Client: The target is carbon monoxide dehydrogenase from Pyrobaculum: MKVDESGQFHVDKPPAKVVELLTKPEVVARLIPGVSKVEKAGDEYVGEAVVKLGHLSGKMATRFKYAEVRDDGVVITGRATGMQTTADFKIEVAVKPSGGGSLVDWRFQGEARGLAATLAPSVVKGALRKMAEEAAQNLAQYINSLQ

The starting minibinder is: MSAKEALLEAAQRVLEAVKGVSPKVYELAKKASDRAEALIRLRAEGKDTEEPRHKFVEAMMGLGQVLQEYKEGVEEAEEAFKEFREALERFANS

The two are predicted to dock like this:
Amino acid sequence: MKVDESGQFHVDKPPAKVVELLTKPEVVARLIPGVSKVEKAGDEYVGEAVVKLGHLSGKMATRFKYAEVRDDGVVITGRATGMQTTADFKIEVAVKPSGGGSLVDWRFQGEARGLAATLAPSVVKGALRKMAEEAAQNLAQYINSLQ
Amino acid sequence: MSAKEALLEAAQRVLEAVKGVSPKVYELAKKASDRAEALIRLRAEGKDTEEPRHKFVEAMMGLGQVLQEYKEGVEEAEEAFKEFREALERFANS
């Protein structure tokens, strides 16, 4: 099953600073809800997230990499596995000047497979949408809190 | 064998396979088996199955998580659980 979410937000930092922060895997990982730690494994970053599906919380192993790094954005791809579910995801971020700061456009594309996607697709879709929206909010709050 | 009969048989194989593991694992397997029976009954009655499907998924995820915590001694239980998951997916698609 597929999820495709997008949005935008403003931050008071210039585009170069925003892109610099987005290239730091430890920053990206800390903004994803439930992530506990991230380690580098070759060209990938490996971590563990605690994810809530309905009333059950569980651990999902997460792997991601930078598919593209540009002067004006990044593309991140990854896979999360756990709770009898596999989710593939792609995150696109584009950063443009806006006044004295930046306009950040983001798009989250995910595809989930497994037991929950087959039997409870509405729960999986809701969880993926919430996580994408929370990640975007966390990133905006983090960037705006920096000096 | 019908998809529902296969699901019920797979549930029983899980119950047998986990009897010697722990009371906690057995309780989780019994919960999953009960949820399989409830789903089958409500579908046969033509009733809405959204909530039963969600509860069943939660029970299956809970059982699977606890089995993954064991390093050894649960190989039969893991195979039975895999067969149960596969039978459930076939039932859901039937």
């Amino acid at each position: 099953m597929k999820v495709d979410e997008s949005g935008q937000f403003h931050v008071d930092k210039p585009p170069a600073k925003v892109v610099e922060l987005l290239t730091k895997p430890e920053v990206v990982a800390r903004l994803i809800p439930g992530v506990s730690k991230v380690e580098k494994a070759g060209d990938e970053y490996v971590g563990e997230a605690v994810v809530k599906l309905g009333h059950l919380s569980g651990k999902m192993a997460t792997r991601f990499k930078y598919a593209e790094v540009r002067d004006d954005g990044v593309v991140i791809t990854g896979r999360a596995t756990g709770m009898q579910t596999t989710a593939d995801f792609k995150i696109e971020v584009a950063v443009k000047p806006s006044g004295g700061g930046s306009l950040v456009d983001w798009r989250f594309q995910g595809e989930a497979r497994g037991l929950a996607a087959t039997l409870a697709p509405s729960v999986v879709k809701g969880a993926l949408r919430k996580m994408a929206e929370e990640a975007a909010q966390n990133l905006a709050q983090y960037i705006n809190s920096l000096q | 064998m019908s998809a529902k009969e296969a699901l019920l048989e797979a549930a029983q194989r899980v119950l047998e396979a986990v009897k010697g593991v722990s009371p906690k694992v057995y309780e989780l397997a019994k919960k999953a088996s009960d949820r399989a029976e409830a789903l089958i009954r409500l579908r046969a009655e033509g009733k809405d199955t959204e909530e039963p499907r969600h509860k069943f998924v939660e029970a299956m995820m809970g059982l699977g998580q606890v089995l993954q915590e064991y390093k050894e001694g649960v190989e039969e239980a893991e195979e039975a659980f895999k067969e149960f998951r596969e039978a459930l997916e076939r039932f859901a698609n039937s």

Consultant: Every structure and binding outcome here is a prediction from a modelled interface, not a measurement.

Client: The first step is E50W, where binder Glu50 only grazes target Ser122. Is it predicted to strengthen or weaken binding?

Consultant: To weaken it. The variant has no reliable pose, but a bulky ring may suit this spot poorly.

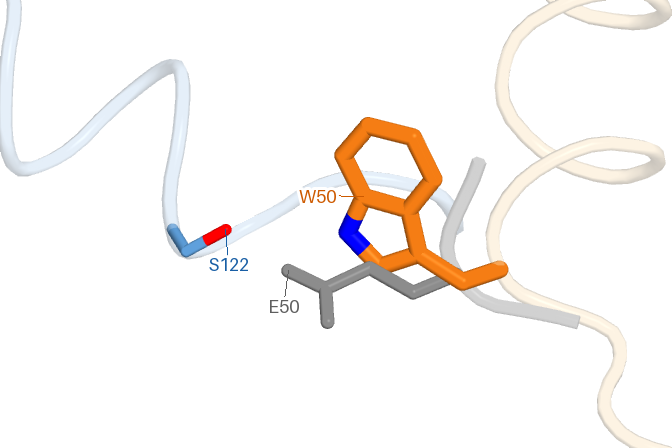
E50W beside target Ser122, with the old side chain gray, the new one orange and target residues blue. Here and below, any dashes link polar atoms that lie close in one sampled model; the discussion ignores those that don't recur across predictions.

Client: Binder Arg53 packs against target Leu119 and hydrogen-bonds to its backbone, while binder Glu58 touches target His55. Up, down or flat for R53A with E58H?

Consultant: Predicted binding goes down. The new contacts are uncertain, and either replacement could be responsible.

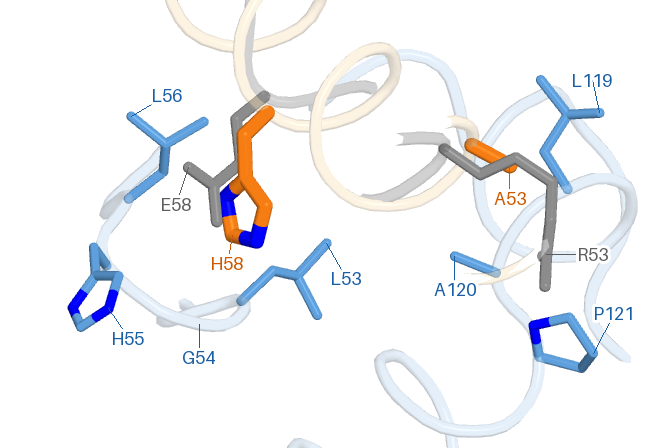
R53A and E58H, with target His55 and Leu119.

Client: Binder Ala92 rests on target Leu119. Where does A92V stand against the parent, our best design so far?

Consultant: Behind it in predicted binding. No clear placement emerges; perhaps the branched valine crowds the contact.

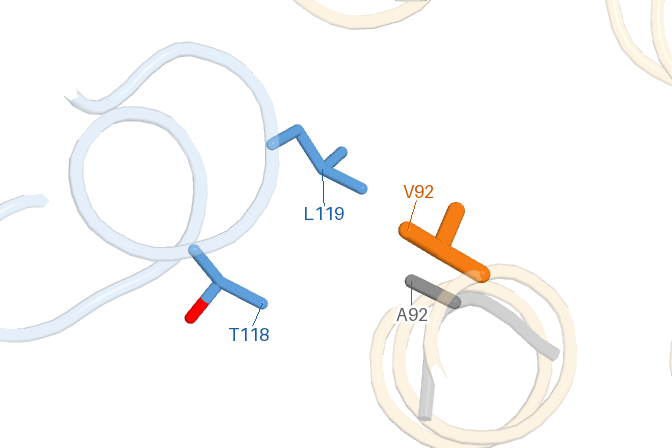
A92V near target Thr118 and Leu119.

Client: What should R53W do to engagement, given that arginine's bond to the backbone of target Leu119?

Consultant: Probably weaken it. The pose is unresolved, but tryptophan may lack the flexible reach that lets arginine make that bond.

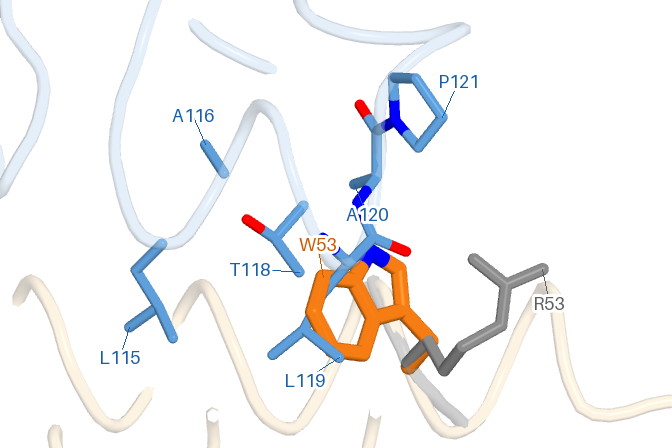
R53W laid onto the earlier design's pose, near target Leu119 and Ala120.

Client: R53H changes that arginine again, together with R85V. Binder Arg85 hydrogen-bonds to target Gln84 and touches target Leu115. Improvement or regression?

Consultant: A predicted regression, with no dependable pose. Both arginines' hydrogen bonds may be lost, though their effects cannot be separated.

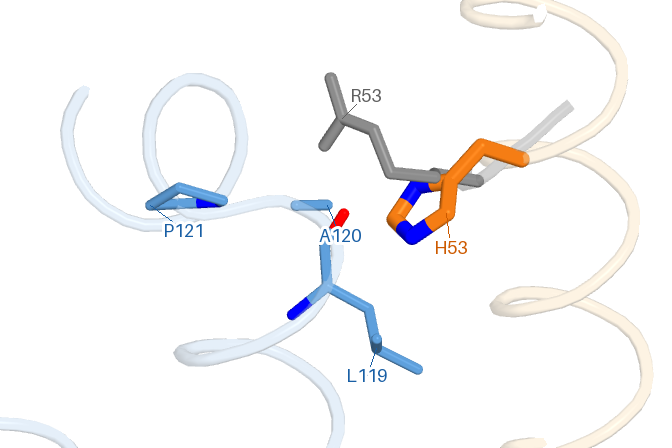
R53H beside target Leu119, Ala120 and Pro121.

Client: Binder Val57, on helix 3, sits against target Ala116 and Leu119. Is V57A expected to strengthen or weaken binding?

Consultant: To strengthen it greatly in the prediction, so this becomes the parent. Ala57 still touches target Leu119, which binder Phe56 now reaches too, and binder Met61 gains target Leu115. On helix 4, binder Arg85 and Ala92 lose their packing against target Leu115 and Leu119, respectively. The smaller side chain probably lets helix 3 settle closer to these leucines.

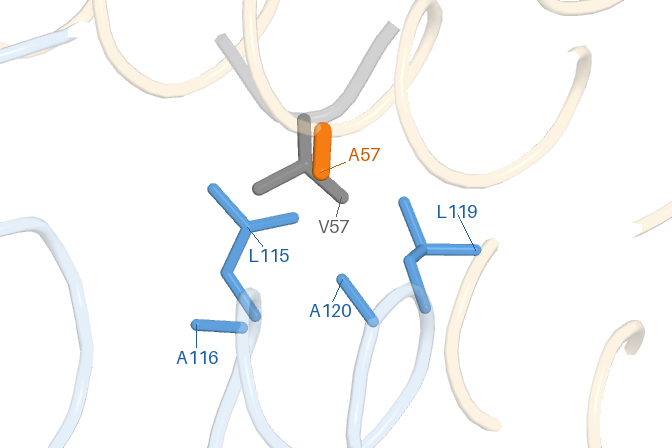
V57A among target Leu115, Ala116 and Leu119.

Client: Binder Gly64 hardly reaches target Gln84. Does G64N send binding up, down or nowhere?

Consultant: Down, as modelled. Yet Asn64 packs against target Gln84 and hydrogen-bonds to it, and binder Glu89 gains target Thr118. These contacts do not explain the decline.

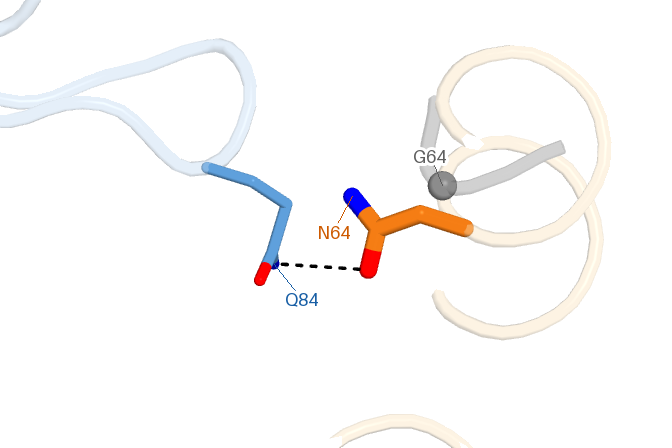
G64N beside target Gln84.

Client: Binder Leu39, on helix 2, just brushes target Leu119. Where does L39I stand relative to the parent?

Consultant: Far behind in predicted binding, without a trustworthy pose. Since direct contact was minimal, isoleucine's branching near the backbone may instead disturb the binder's own packing.

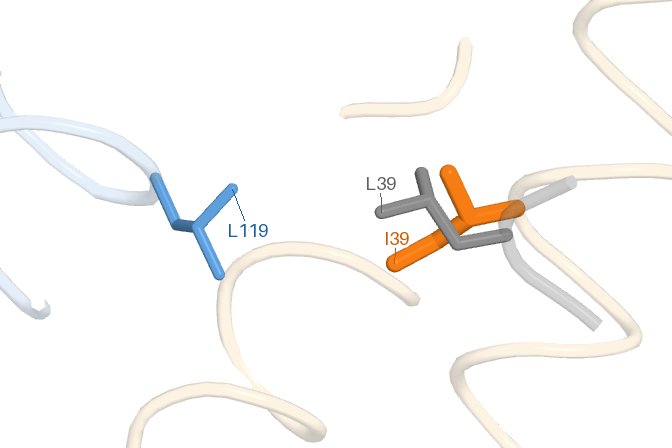
L39I near target Leu119.

Client: Binder Leu88, on helix 4, lies against target Thr118 and Leu119. What do you predict for L88W?

Consultant: Probably much weaker engagement. Its placement is uncertain, but tryptophan may be too large for the space leucine fills.

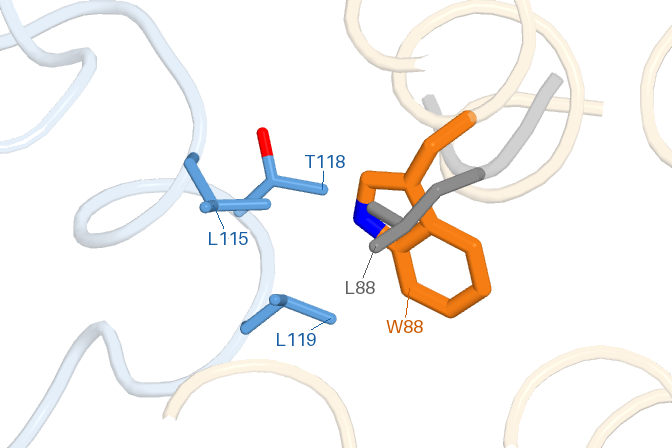
L88W with target Leu115, Thr118 and Leu119.

Client: Binder His54 contacts target Ala120 and Val123. Is H54F an improvement or a regression?

Consultant: A predicted improvement, carried forward with V57A. Phe54 keeps both contacts and adds target Leu53 and Gly54, so a nonpolar ring seems to suit this largely hydrophobic patch. Binder Glu50 gains target Ala120, Pro121 and a bond to the Ser122 backbone. In exchange, binder Arg53 loses its backbone bond, and binder Phe56 and Met61 give up their recently gained leucine contacts.

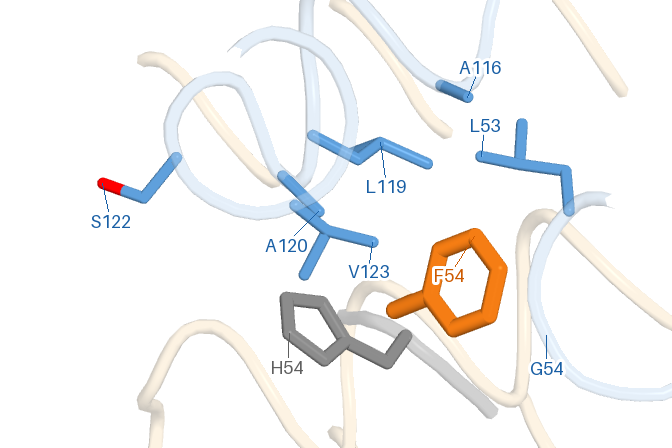
H54F among target Leu53, Gly54, Ala120 and Val123.

Client: Binder Glu58 now touches target His55 and hydrogen-bonds to the backbone there and at target Leu56. Should E58I strengthen or weaken binding?

Consultant: It is predicted to weaken it sharply. Ile58 meets target Leu53 and Leu56, but its side chain cannot hydrogen-bond. Binder Glu50 also loses its new contacts, while binder Arg53 and Phe56 recover theirs with target Leu119. Nonpolar packing apparently cannot replace the backbone bonds.

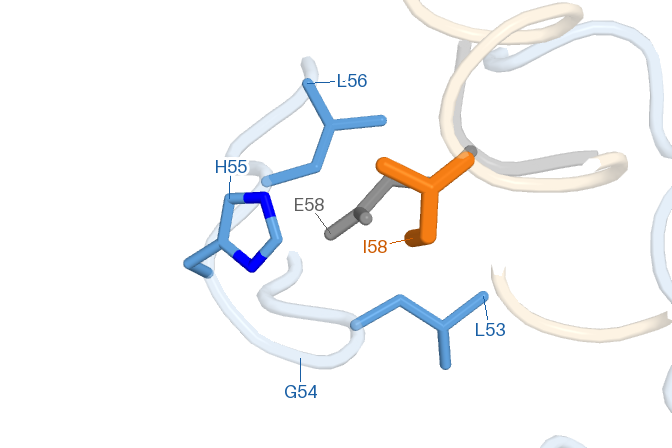
E58I beside target Leu53, His55 and Leu56.

Client: Binder Glu50 lies along target Ala120, Pro121 and Ser122, bonding to that serine's side chain and to the backbone of target Ser122 and Val123. Up, down or flat for E50N?

Consultant: Far down, by prediction. Asn50 holds no lasting contact. Binder Arg53 bonds to the backbone of target Thr118 and Leu119, and binder Phe56 regains that leucine, but binder Ala57 and Met61 lose some packing. Glutamate's length and charge probably suit the backbone amides at the start of this target helix.

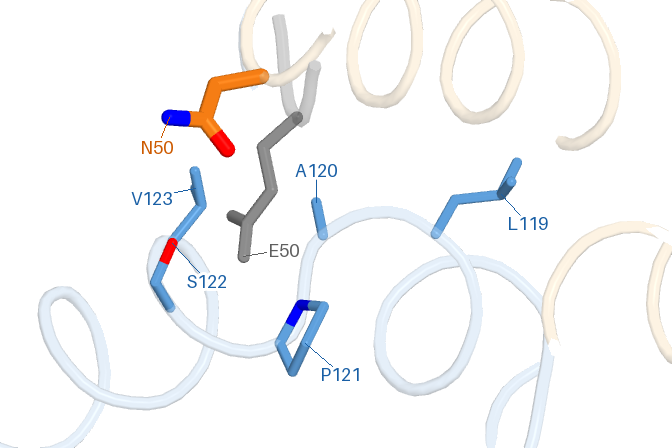
E50N near target Pro121, Ser122 and Val123.

Client: Binder Phe81 touches target Gln84, and binder Leu88 touches target Leu115 and Leu119. Where does F81Y with L88K stand?

Consultant: Far behind the parent in computed binding, with no settled pose. A charge against two leucines is a plausible cause, but the tyrosine could contribute.

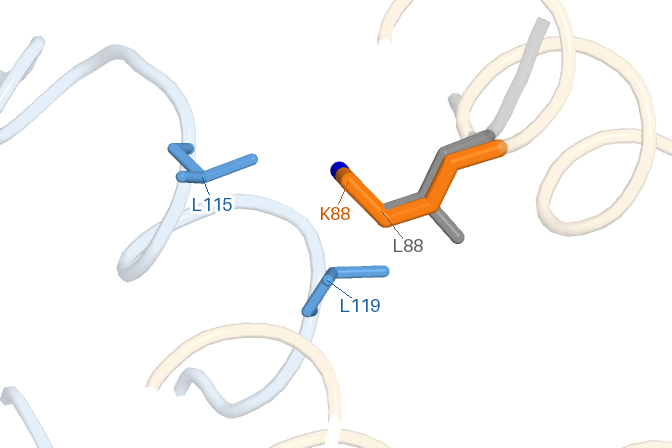
L88K beside target Leu115 and Leu119.

Client: Binder Arg85 still hydrogen-bonds to target Gln84. How would R85K affect engagement?

Consultant: It is expected to be weaker. Lys85 keeps the bond and, like binder Met61, gains target Leu115. Binder Arg53 and Phe56 recover their interactions with target Leu119. However, binder Glu50 loses target Ala120, Pro121 and the Ser122 backbone bond, which may outweigh those gains.

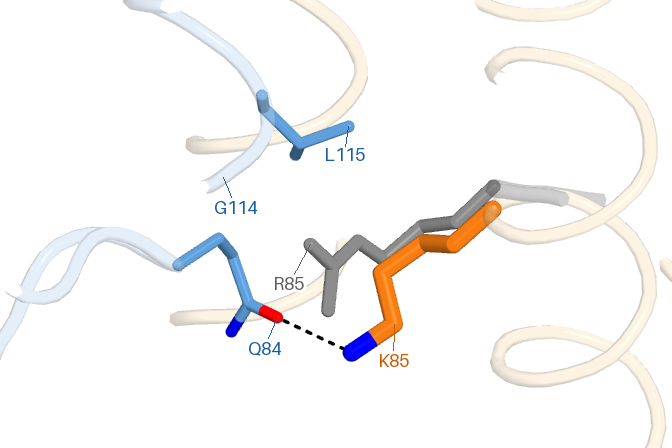
R85K with target Gln84 and Leu115.

Client: Binder Phe54 nestles among target Leu53, Gly54, Ala120 and Val123, and binder Met60 meets target Leu115. Is F54Y with M60Y an improvement or a regression?

Consultant: A large predicted regression, and the new contacts are unclear. Either tyrosine might force extra bulk and a hydroxyl into nonpolar surroundings.

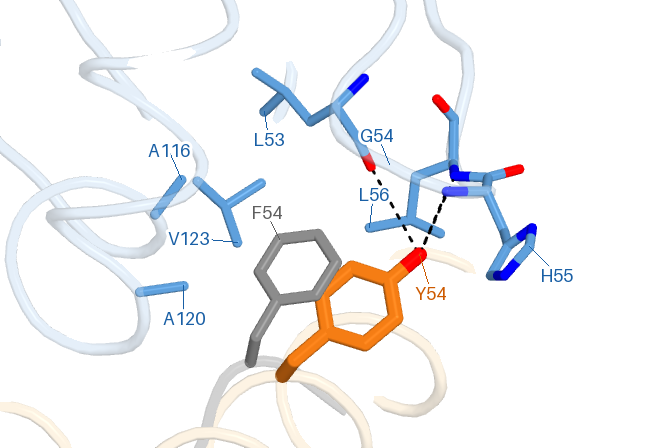
F54Y among target Leu53, Gly54, Ala120 and Val123.

Client: Binder Glu50 bonds to target Ser122 and Val123, while binder Ala92 now only skims target Leu119. Does E50Y with A92I strengthen or weaken binding?

Consultant: It weakens predicted binding greatly. Tyr50 scarcely reaches those two residues, while Ile92 packs against target Thr118 and Leu119. Binder Phe56 and Glu58 gain packing, but binder Phe54 and Ala57 lose some. Losing glutamate's bonds is a likely cause, consistent with E50N, though isoleucine may share the blame.

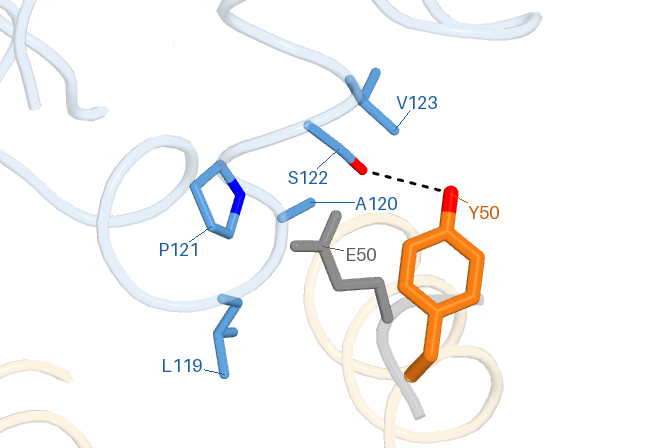
E50Y near target Ser122 and Val123.

Client: Binder Arg85 bonds to target Gln84, and binder Glu89 has no consistent target contact. Up, down or flat for R85K with E89M?

Consultant: Predicted binding goes up, and both replacements are kept. Lys85 retains the bond, and Met89 packs against target Thr118. Since R85K alone falls behind, methionine appears to supply the gain, perhaps by covering threonine's methyl group. Whether it needs the lysine is untested.

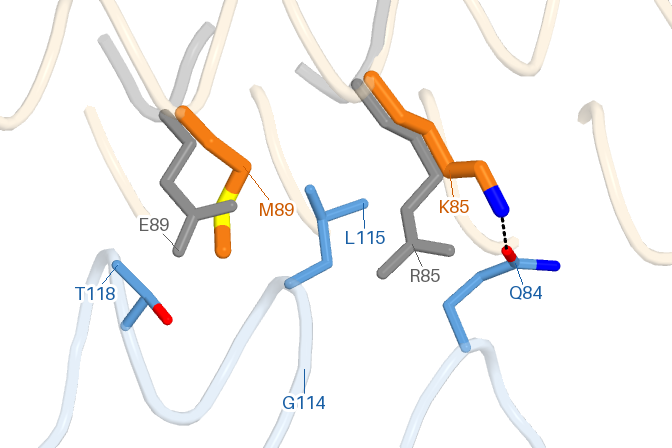
R85K and E89M, with target Gln84 and Thr118.

Client: Which design is best overall?

Consultant: The one carrying H54F, V57A, R85K and E89M. It is far ahead of the start in predicted binding, with a confidently modelled interface: MSAKEALLEAAQRVLEAVKGVSPKVYELAKKASDRAEALIRLRAEGKDTEEPRFKFAEAMMGLGQVLQEYKEGVEEAEEAFKEFKEALMRFANS

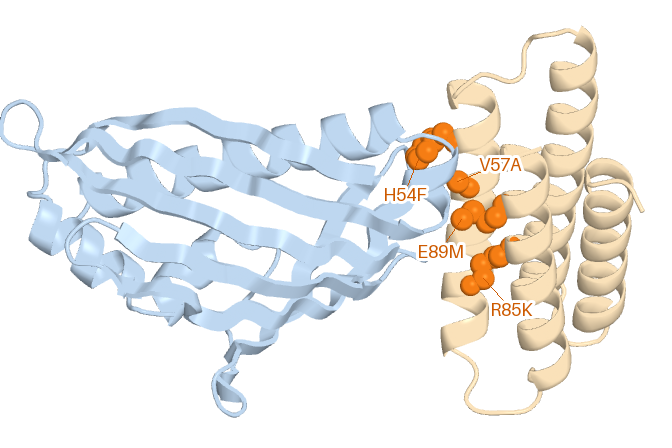
The final complex, with the target pale blue, the binder pale orange and side chains that differ from the start as orange spheres.

Client: What does this target want from a binder?

Consultant: The predictions favor a close-fitting nonpolar center. On binder helix 3, that means a small alanine at 57 against target Leu115 and Ala116, and phenylalanine at 54 spanning target Leu53 and Val123. Binder Arg53, Met60 and Leu88 together cover target Leu115 and Leu119, while binder Met61 reaches target Leu53, Leu56 and Met83. Methionine at binder 89 extends the packing to target Thr118.

Around that center, they favor hydrogen bonds: binder Glu50 to target Ser122, binder Glu58 to the backbone of target His55, and binder Lys85 to target Gln84, which binder Phe81 also touches. Binder Gln65 bonds to the backbone of target Ser57, though it is never varied.

They argue against replacing either glutamate, enlarging binder residues 57, 88 or 92, or putting isoleucine at binder 39. Extra contacts alone, as with G64N, do not guarantee better predicted binding.